# Mutations in a minibinder designed against bacterial GDP-mannose pyrophosphatase

Target, bacterial GDP-mannose pyrophosphatase: MSSWQTLESKTVYENPWMRVREDQVINPAGNPALYGVVEFKNRGVGIVPLHADGSITLVRQTRYATGCNSSLELPEGGCPHGENWFDTARRELQEETGLLAEAIEPLLLGFHVSNSITNETGALFVATGLSQAEQLLEESEDITVERHPFDDVLQMVKSGIITDGYTIMGILCLAVERSRFGL

Starting minibinder, 63 residues: SDRIEALLNSDDDESYFKKLSELIEEETDEFLEEVKKYFPDVETREDAINALMEYRFEVVSEQ

Predicted complex (target, then binder):
Amino acid sequence: MSSWQTLESKTVYENPWMRVREDQVINPAGNPALYGVVEFKNRGVGIVPLHADGSITLVRQTRYATGCNSSLELPEGGCPHGENWFDTARRELQEETGLLAEAIEPLLLGFHVSNSITNETGALFVATGLSQAEQLLEESEDITVERHPFDDVLQMVKSGIITDGYTIMGILCLAVERSRFGL
Amino acid sequence: SDRIEALLNSDDDESYFKKLSELIEEETDEFLEEVKKYFPDVETREDAINALMEYRFEVVSEQ
Repeated sequence: MSSWQTLESKTVYENPWMRVREDQVINPAGNPALYGVVEFKNRGVGIVPLHADGSITLVRQTRYATGCNSSLELPEGGCPHGENWFDTARRELQEETGLLAEAIEPLLLGFHVSNSITNETGALFVATGLSQAEQLLEESEDITVERHPFDDVLQMVKSGIITDGYTIMGILCLAVERSRFGL
Repeated sequence: SDRIEALLNSDDDESYFKKLSELIEEETDEFLEEVKKYFPDVETREDAINALMEYRFEVVSEQ
């Protein structure tokens, strides 16, 4: 049972990737309030490409929203509603890194990225049994591919060099599950 | 009711995905057949897990 009540909901902005709505609500204290929500049109997927020697493939790119010119991240992408999550994981892995995987395993399912402002739901997977195929970058992408020992990536997360939320969560979840993945 | 039925009847995202993660963590050899009782068209473990993930989104959109 929700302690919130929605009185009215209004779309105030929309583009191909997101919709912003402005709701008139009764909050848990019983007061009228305005609540803004950013709705993403795709679900989020991150993939940890784990090599047999314990190294991880990452991508480096620029990120307009944060102004970061050199963001080191997991391969990531949007999962349109109705697309199989595992198909999205394989597609984004190959498109961004050129890697194919024999196995895709769930690592963290159904998390919210920032639940006070957005309904985005994400999932993280580990890809193993990796082999190289063709990278299929879009014209607008400036992605470069790097391969790092897992412990170096973990240290970059712990020291704040890596700032991407999906990447931080994926590396920390993998650290928690080291024995499951032979690390 | 069984563990798949208990999952499908969960009231919110937190309960749902926690139970799903527990099912995967404690996965048995019967997992695929258990899921097929509710999703007869799944043929692989990945499709079964995907169907369980998608179920939560379908229920929310129908409400």

The starting binder meets the target with helices 2 and 4. Its Phe17, Leu20, Ile24, Ile49, Met53 and Phe57 cover a largely nonpolar patch that includes the target's Trp85, Phe86, Pro106 and Leu109, with target Arg43, Asn84, Arg90 and Glu105 supplying polar contacts.

All structures and outcomes here are computed, and none has been checked by experiment. Every mutation is in the binder, and contact partners are target residues. Each mutant is made from and compared with the reference, the best design up to that point.

## p.Ile24Asp

Ile24, in helix 2, rests against target Pro106. With aspartate here, the design comes out behind in the prediction. Asp24 still touches Pro106 and forms a salt bridge with Arg180, but the binder shifts position. The new ion pair probably does not repay the cost of putting a charge against a nonpolar ring.

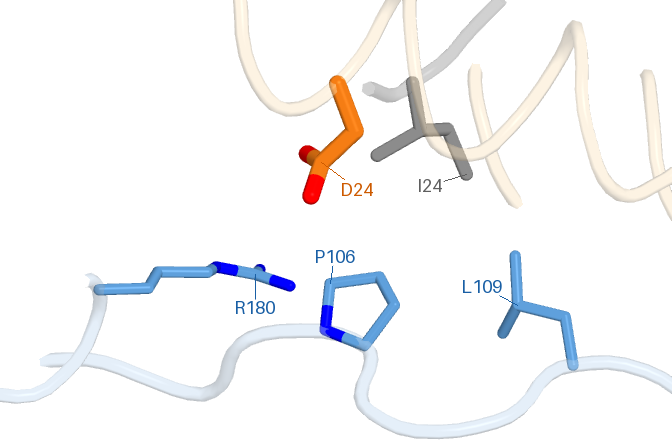
The p.Ile24Asp site near target Pro106, Leu109 and Arg180, with the old side chain gray, the new one orange and target residues blue. Dashes in these pictures mark polar contacts in a single prediction; the text follows the consensus of the predictions, so the two can differ.

## p.Asp47Glu/p.Met53Tyr

In helix 4, Asp47 hydrogen-bonds to target Asn84, and Met53 lies against Trp85 and Leu109. The predicted effect is negative. Glu47 only grazes Asn84. Tyr53 adds a hydrogen bond to the Gly110 backbone, but binder Phe17 and Ile24 lose their contacts, and binder Glu46 nears the like-charged target Asp87. The rigid ring may push helix 2 away, although either mutation could be responsible.

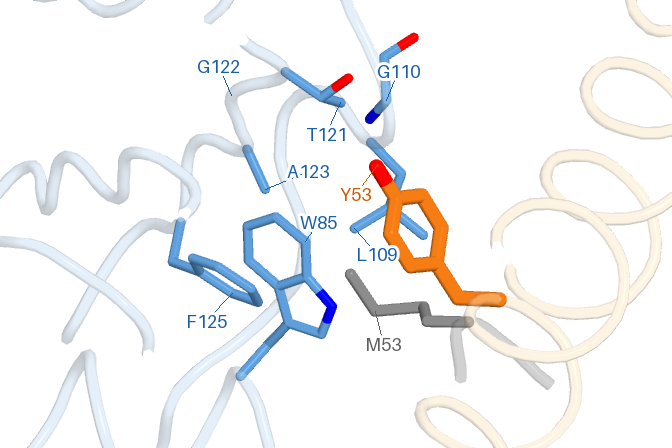
Close-up of p.Met53Tyr with target Trp85, Leu109, Gly110 and Phe125.

## p.Glu25Lys/p.Phe57Tyr

Glu25, in helix 2, has no stable partner, while Phe57, in helix 4, contacts target Trp85 and Thr121. The mutant is more likely to bind, by the model, and becomes the reference. Lys25 forms a salt bridge with Glu177 and lies along Arg180 despite their like charges. Tyr57 keeps the phenylalanine's contacts. The added ion pair is a plausible explanation, but the mutations are not separated.

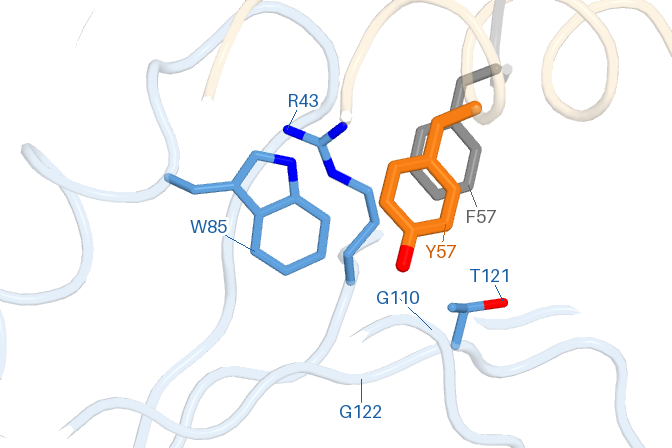
Close-up of p.Phe57Tyr with target Trp85, Gly110, Thr121 and Gly122.

## p.Glu46Val

Glu46, in helix 4, leans on target Phe86 and pairs with Arg90. Valine leaves the design much less likely to bind, by the model, with no reliable placement on the target. This single change suggests that a carboxylate near Arg90 matters, though valine's weak helix propensity could also contribute.

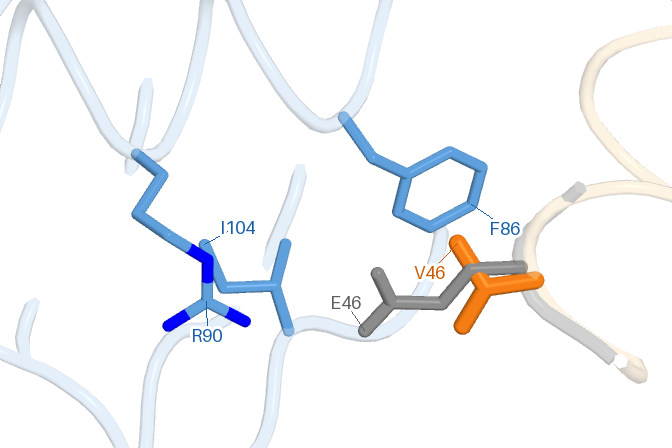
Close-up of p.Glu46Val with target Phe86, Arg90 and Ile104.

## p.Leu20Phe/p.Lys25Gln/p.Asn50Ile

Leu20, in helix 2, touches target Leu109, and Lys25 pairs with Glu177. Asn50, in helix 4, contacts Asn84 and Phe86 and hydrogen-bonds to the Trp85 backbone. The predicted effect is strongly negative, and the binder's position becomes uncertain. Added bulk at 20, lost charge at 25 and a side chain unable to hydrogen-bond at 50 are all possible causes.

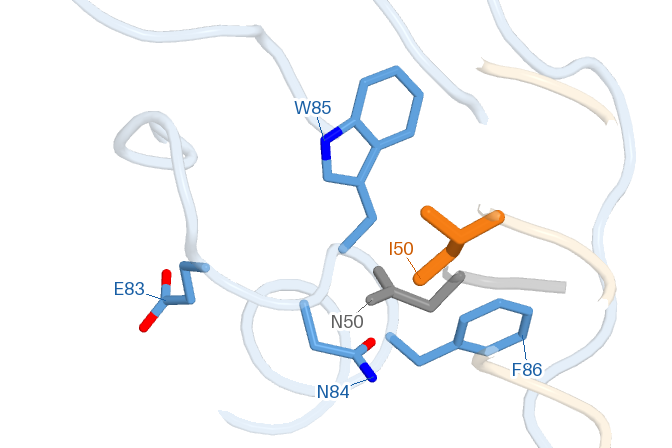
Close-up of p.Asn50Ile with target Asn84, Trp85 and Phe86.

## p.Leu20Tyr/p.Glu46Lys

Leu20 sits against target Leu109, and Glu46 against Phe86 and Arg90. This mutant falls far behind in the prediction and yields no trustworthy complex. Lysine would face the positive charge of Arg90, and tyrosine may be too large beside Leu109, but their shares are unknown.

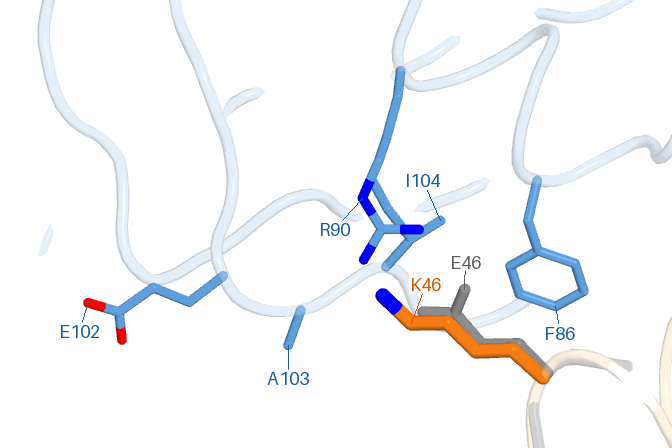
The p.Glu46Lys site, with the mutant overlaid on the reference pose, near target Phe86, Arg90 and Ile104.

## p.Ala6Glu/p.Lys18Ala/p.Ser21Met

Ala6, in helix 1, and Lys18, in helix 2, make no lasting target contact, and Ser21 only brushes target Leu109. The mutant comes out ahead in the prediction, and all three mutations are carried forward. Glu6 and Ala18 remain without partners, whereas Met21 reaches Pro106, Leu107 and Leu109. Better coverage of this nonpolar strand is the likeliest reason, although Met21 is not tested alone.

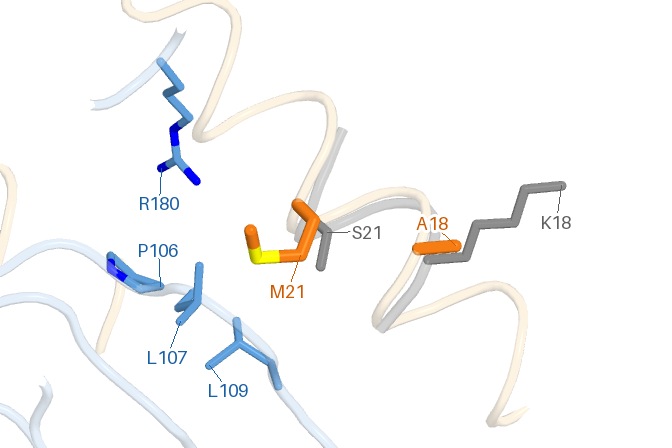
Close-up of p.Ser21Met and p.Lys18Ala with target Pro106, Leu107 and Leu109.

## p.Glu46Asp/p.Asn50Tyr

Glu46 provides the salt bridge to target Arg90, and Asn50 the hydrogen bond to the Trp85 backbone. By the model, the mutant is far less likely to bind. Asp46 retains Phe86 but loses the bridge. Tyr50 lies against Glu83, Asn84 and Trp85 without the hydrogen bond, so its larger surface may be a poor substitute for that polar link.

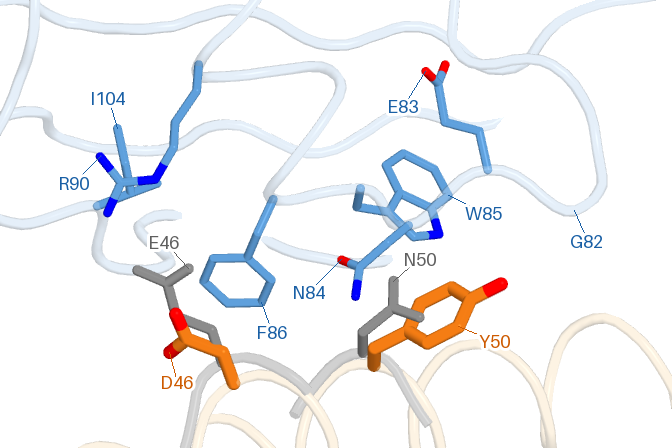
Close-up of p.Asn50Tyr and p.Glu46Asp with target Glu83, Asn84, Trp85, Phe86 and Arg90.

## p.Lys25Arg/p.Glu46Asp

Lys25 contacts target Glu177 and Arg180, and Glu46 contacts Phe86 and Arg90. The predicted effect is about neutral, and the reference stays. Arg25 preserves the Glu177 salt bridge, while Asp46 again loses the one to Arg90. Unless Arg25 masks a cost, negative charge at 46 seems to matter more than the bridge itself. That points to Tyr50 as the main liability in the preceding mutant.

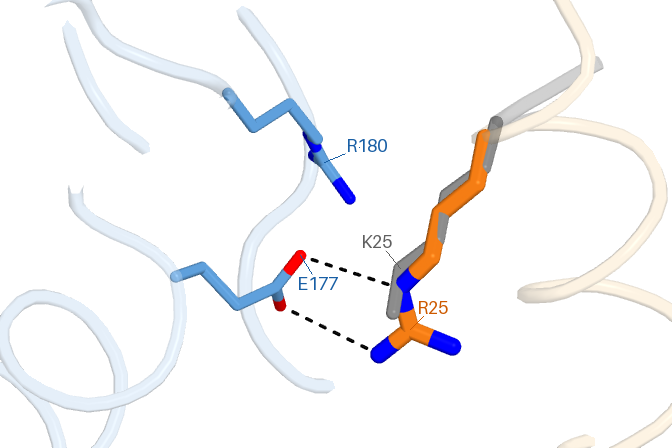
Close-up of p.Lys25Arg with target Glu177 and Arg180.

## p.Ile24Met/p.Asp47Glu

Ile24 touches target Pro106, and Asp47 hydrogen-bonds to Asn84. The pair of mutations leaves the design behind in the prediction. Met24 keeps Pro106, but Glu47 loses the hydrogen bond. Binder Glu54 gains contact with Trp85, and binder Glu58 with Arg43 and His81, apparently without compensating. The longer acid may fit Asn84 poorly, or methionine may fit less snugly than isoleucine.

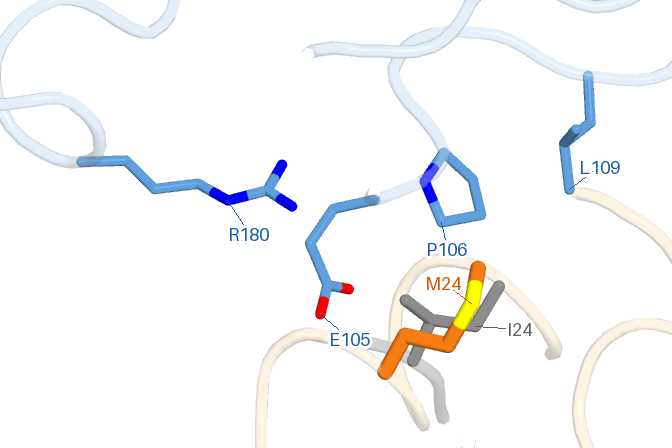
Close-up of p.Ile24Met with target Glu105, Pro106 and Leu109.

## p.Arg56Gly

Arg56, in helix 4, has no persistent contact with the target. The predicted effect of glycine is positive, and this mutant becomes the reference. Gly56 has no partner either, but binder Met53 now reaches Phe125, Glu54 rests on Trp85, and Glu58 pairs with Arg43. The helix may settle differently, an indirect benefit that is hard to anticipate because glycine usually destabilizes helices.

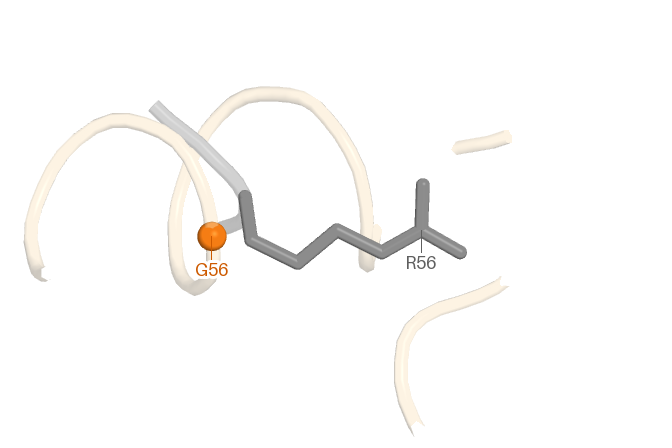
Close-up of p.Arg56Gly, with no target residue near enough to be drawn.

## p.Met21Leu/p.Glu46Arg

Met21 spans target Pro106, Leu107 and Leu109, while Glu46 engages Phe86 and Arg90. The mutant comes out far behind in the prediction. The binder moves, neither new residue holds a contact, and binder Arg45 loses its salt bridge to Glu105. Binder Asn50 and Glu54 also lose packing. Repulsion from Arg90 would fit the other results at 46, though Leu21 may contribute.

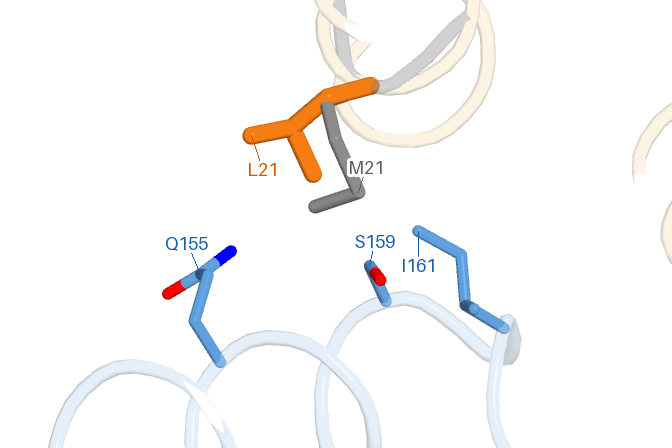
The p.Met21Leu site, with the old binder overlaid on the new pose, near target Gln155, Ser159 and Ile161.

## p.Asn50Ser

Asn50 touches target Asn84 and Phe86 and hydrogen-bonds to the Trp85 backbone. With serine, the design is about as likely to bind, by the model, and the reference is retained. Ser50 gives up Asn84 but keeps the other contacts. Binder Glu54 trades its packing against Trp85 for a hydrogen bond to the Gly82 backbone. A small polar side chain that bonds to Trp85 appears sufficient at 50.

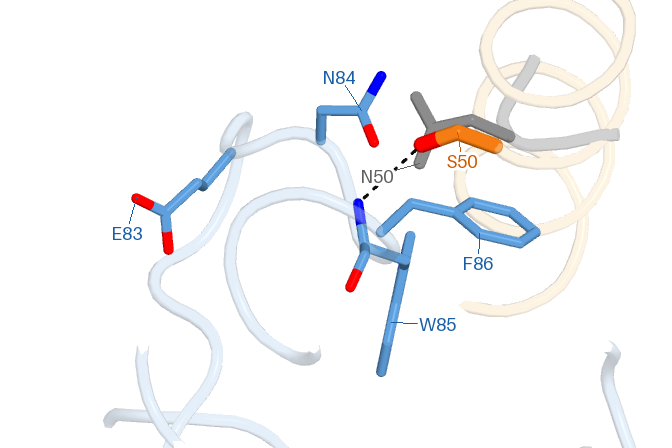
Close-up of p.Asn50Ser with target Asn84, Trp85 and Phe86.

## p.Asp13Pro/p.Glu14Gln

Near the start of helix 2, Asp13 skims target His112, and Glu14 has no steady partner. The mutant moves ahead in the prediction and becomes the reference. Neither new residue holds a target contact, so the contacts do not explain the gain. Proline is often well accommodated in a helix's first turn and might steady the binder.

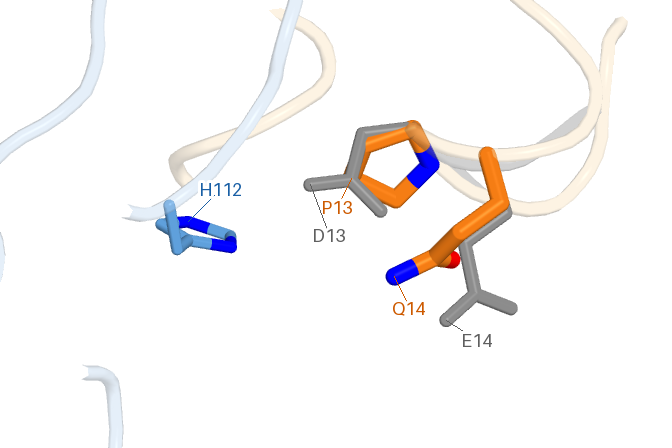
Close-up of p.Asp13Pro and p.Glu14Gln with target His112.

## p.Met53Tyr

Met53 now lies among target Trp85, Leu109 and Phe125. Tyrosine alone has a large negative predicted effect. It reaches Gly110 but loses Phe125. Binder Phe17, Met21 and Tyr57 lose contact with Leu109, Leu107 and Trp85, respectively, and binder Glu27 approaches the like-charged Glu105. Both Tyr53 mutants thus loosen the packing of helix 2, suggesting that the ring crowds a space suited to flexible methionine.

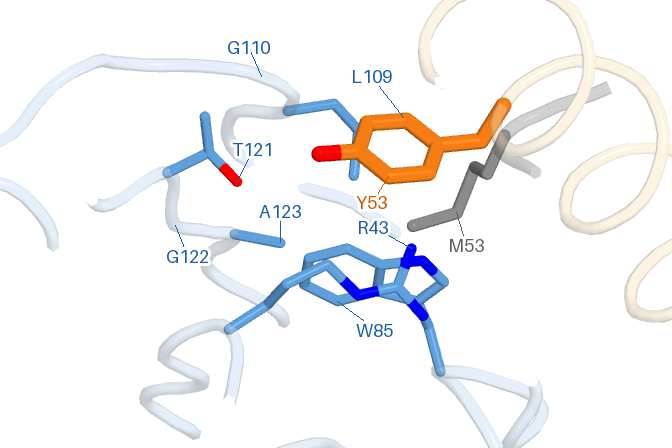
Close-up of p.Met53Tyr with target Trp85, Leu109, Gly110 and Thr121.

## p.Lys25Met/p.Arg45Ser/p.Tyr57Phe

Lys25 pairs with target Glu177, and Arg45, in helix 4, with Glu105. In the current reference, Tyr57 also hydrogen-bonds to the backbones of Gly110 and Gly122. The mutant is much less likely to bind, by the model. Met25 and Phe57 keep their packing, but those salt bridges and hydrogen bonds vanish, and binder Glu58 loses its packing against His81. The polar losses probably add up, although none is isolated.

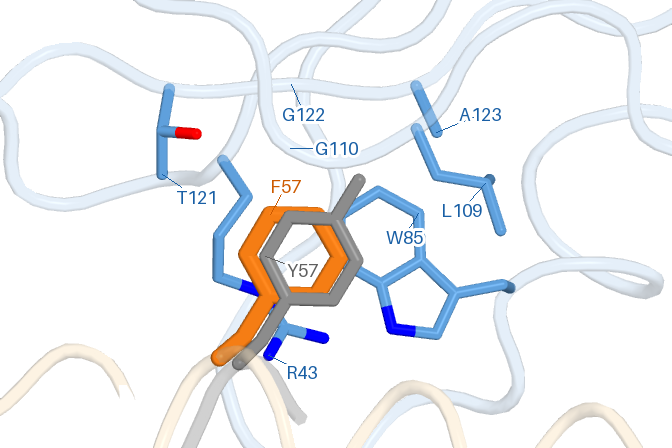
Close-up of p.Tyr57Phe with target Trp85, Gly110, Thr121 and Gly122.

## Final design and the target's preferences

The best design carries p.Ala6Glu/p.Asp13Pro/p.Glu14Gln/p.Lys18Ala/p.Ser21Met/p.Glu25Lys/p.Arg56Gly/p.Phe57Tyr. It comes out far ahead of the start in the prediction, with a confidently modelled interface.

Final sequence: SDRIEELLNSDDPQSYFAKLMELIKEETDEFLEEVKKYFPDVETREDAINALMEYGYEVVSEQ

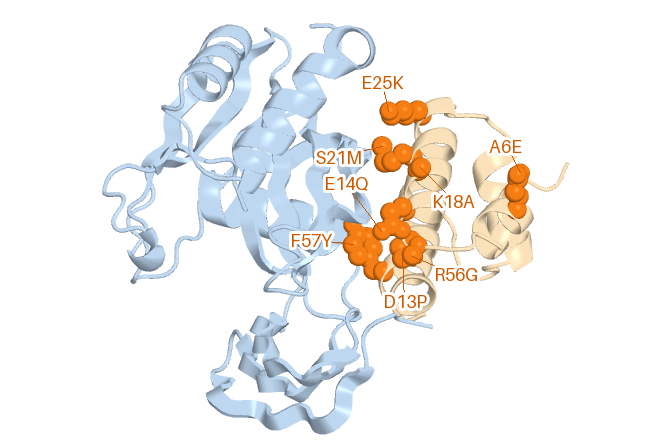
The whole final complex, with the target pale blue, the binder pale orange and side chains that differ from the start as orange spheres.

The predictions favor a nonpolar center, with binder Phe17, Leu20, Met21 and Ile24 along the target strand from Pro106 to Gly110, Ile49 on target Phe86, and flexible Met53 among target Trp85, Leu109 and Phe125. Binder Tyr57 both covers target Trp85 and hydrogen-bonds to the target backbone.

Around this center, they favor an acid at binder position 46 near target Arg90, and asparagine or serine at 50 for the target's Trp85 backbone. The best design also places positive charges at 25 and 45, facing target Glu177 and Glu105, Asp47 beside target Asn84, and Glu54 and Glu58 against target Arg43.

The clearest changes to avoid, by the model, are aspartate at 24, valine at 46 and tyrosine at 53. Aromatic residues at 20, positive charge at 46, glutamate at 47 and bulky residues at 50 also appear unfavorable, though each is seen only alongside other mutations.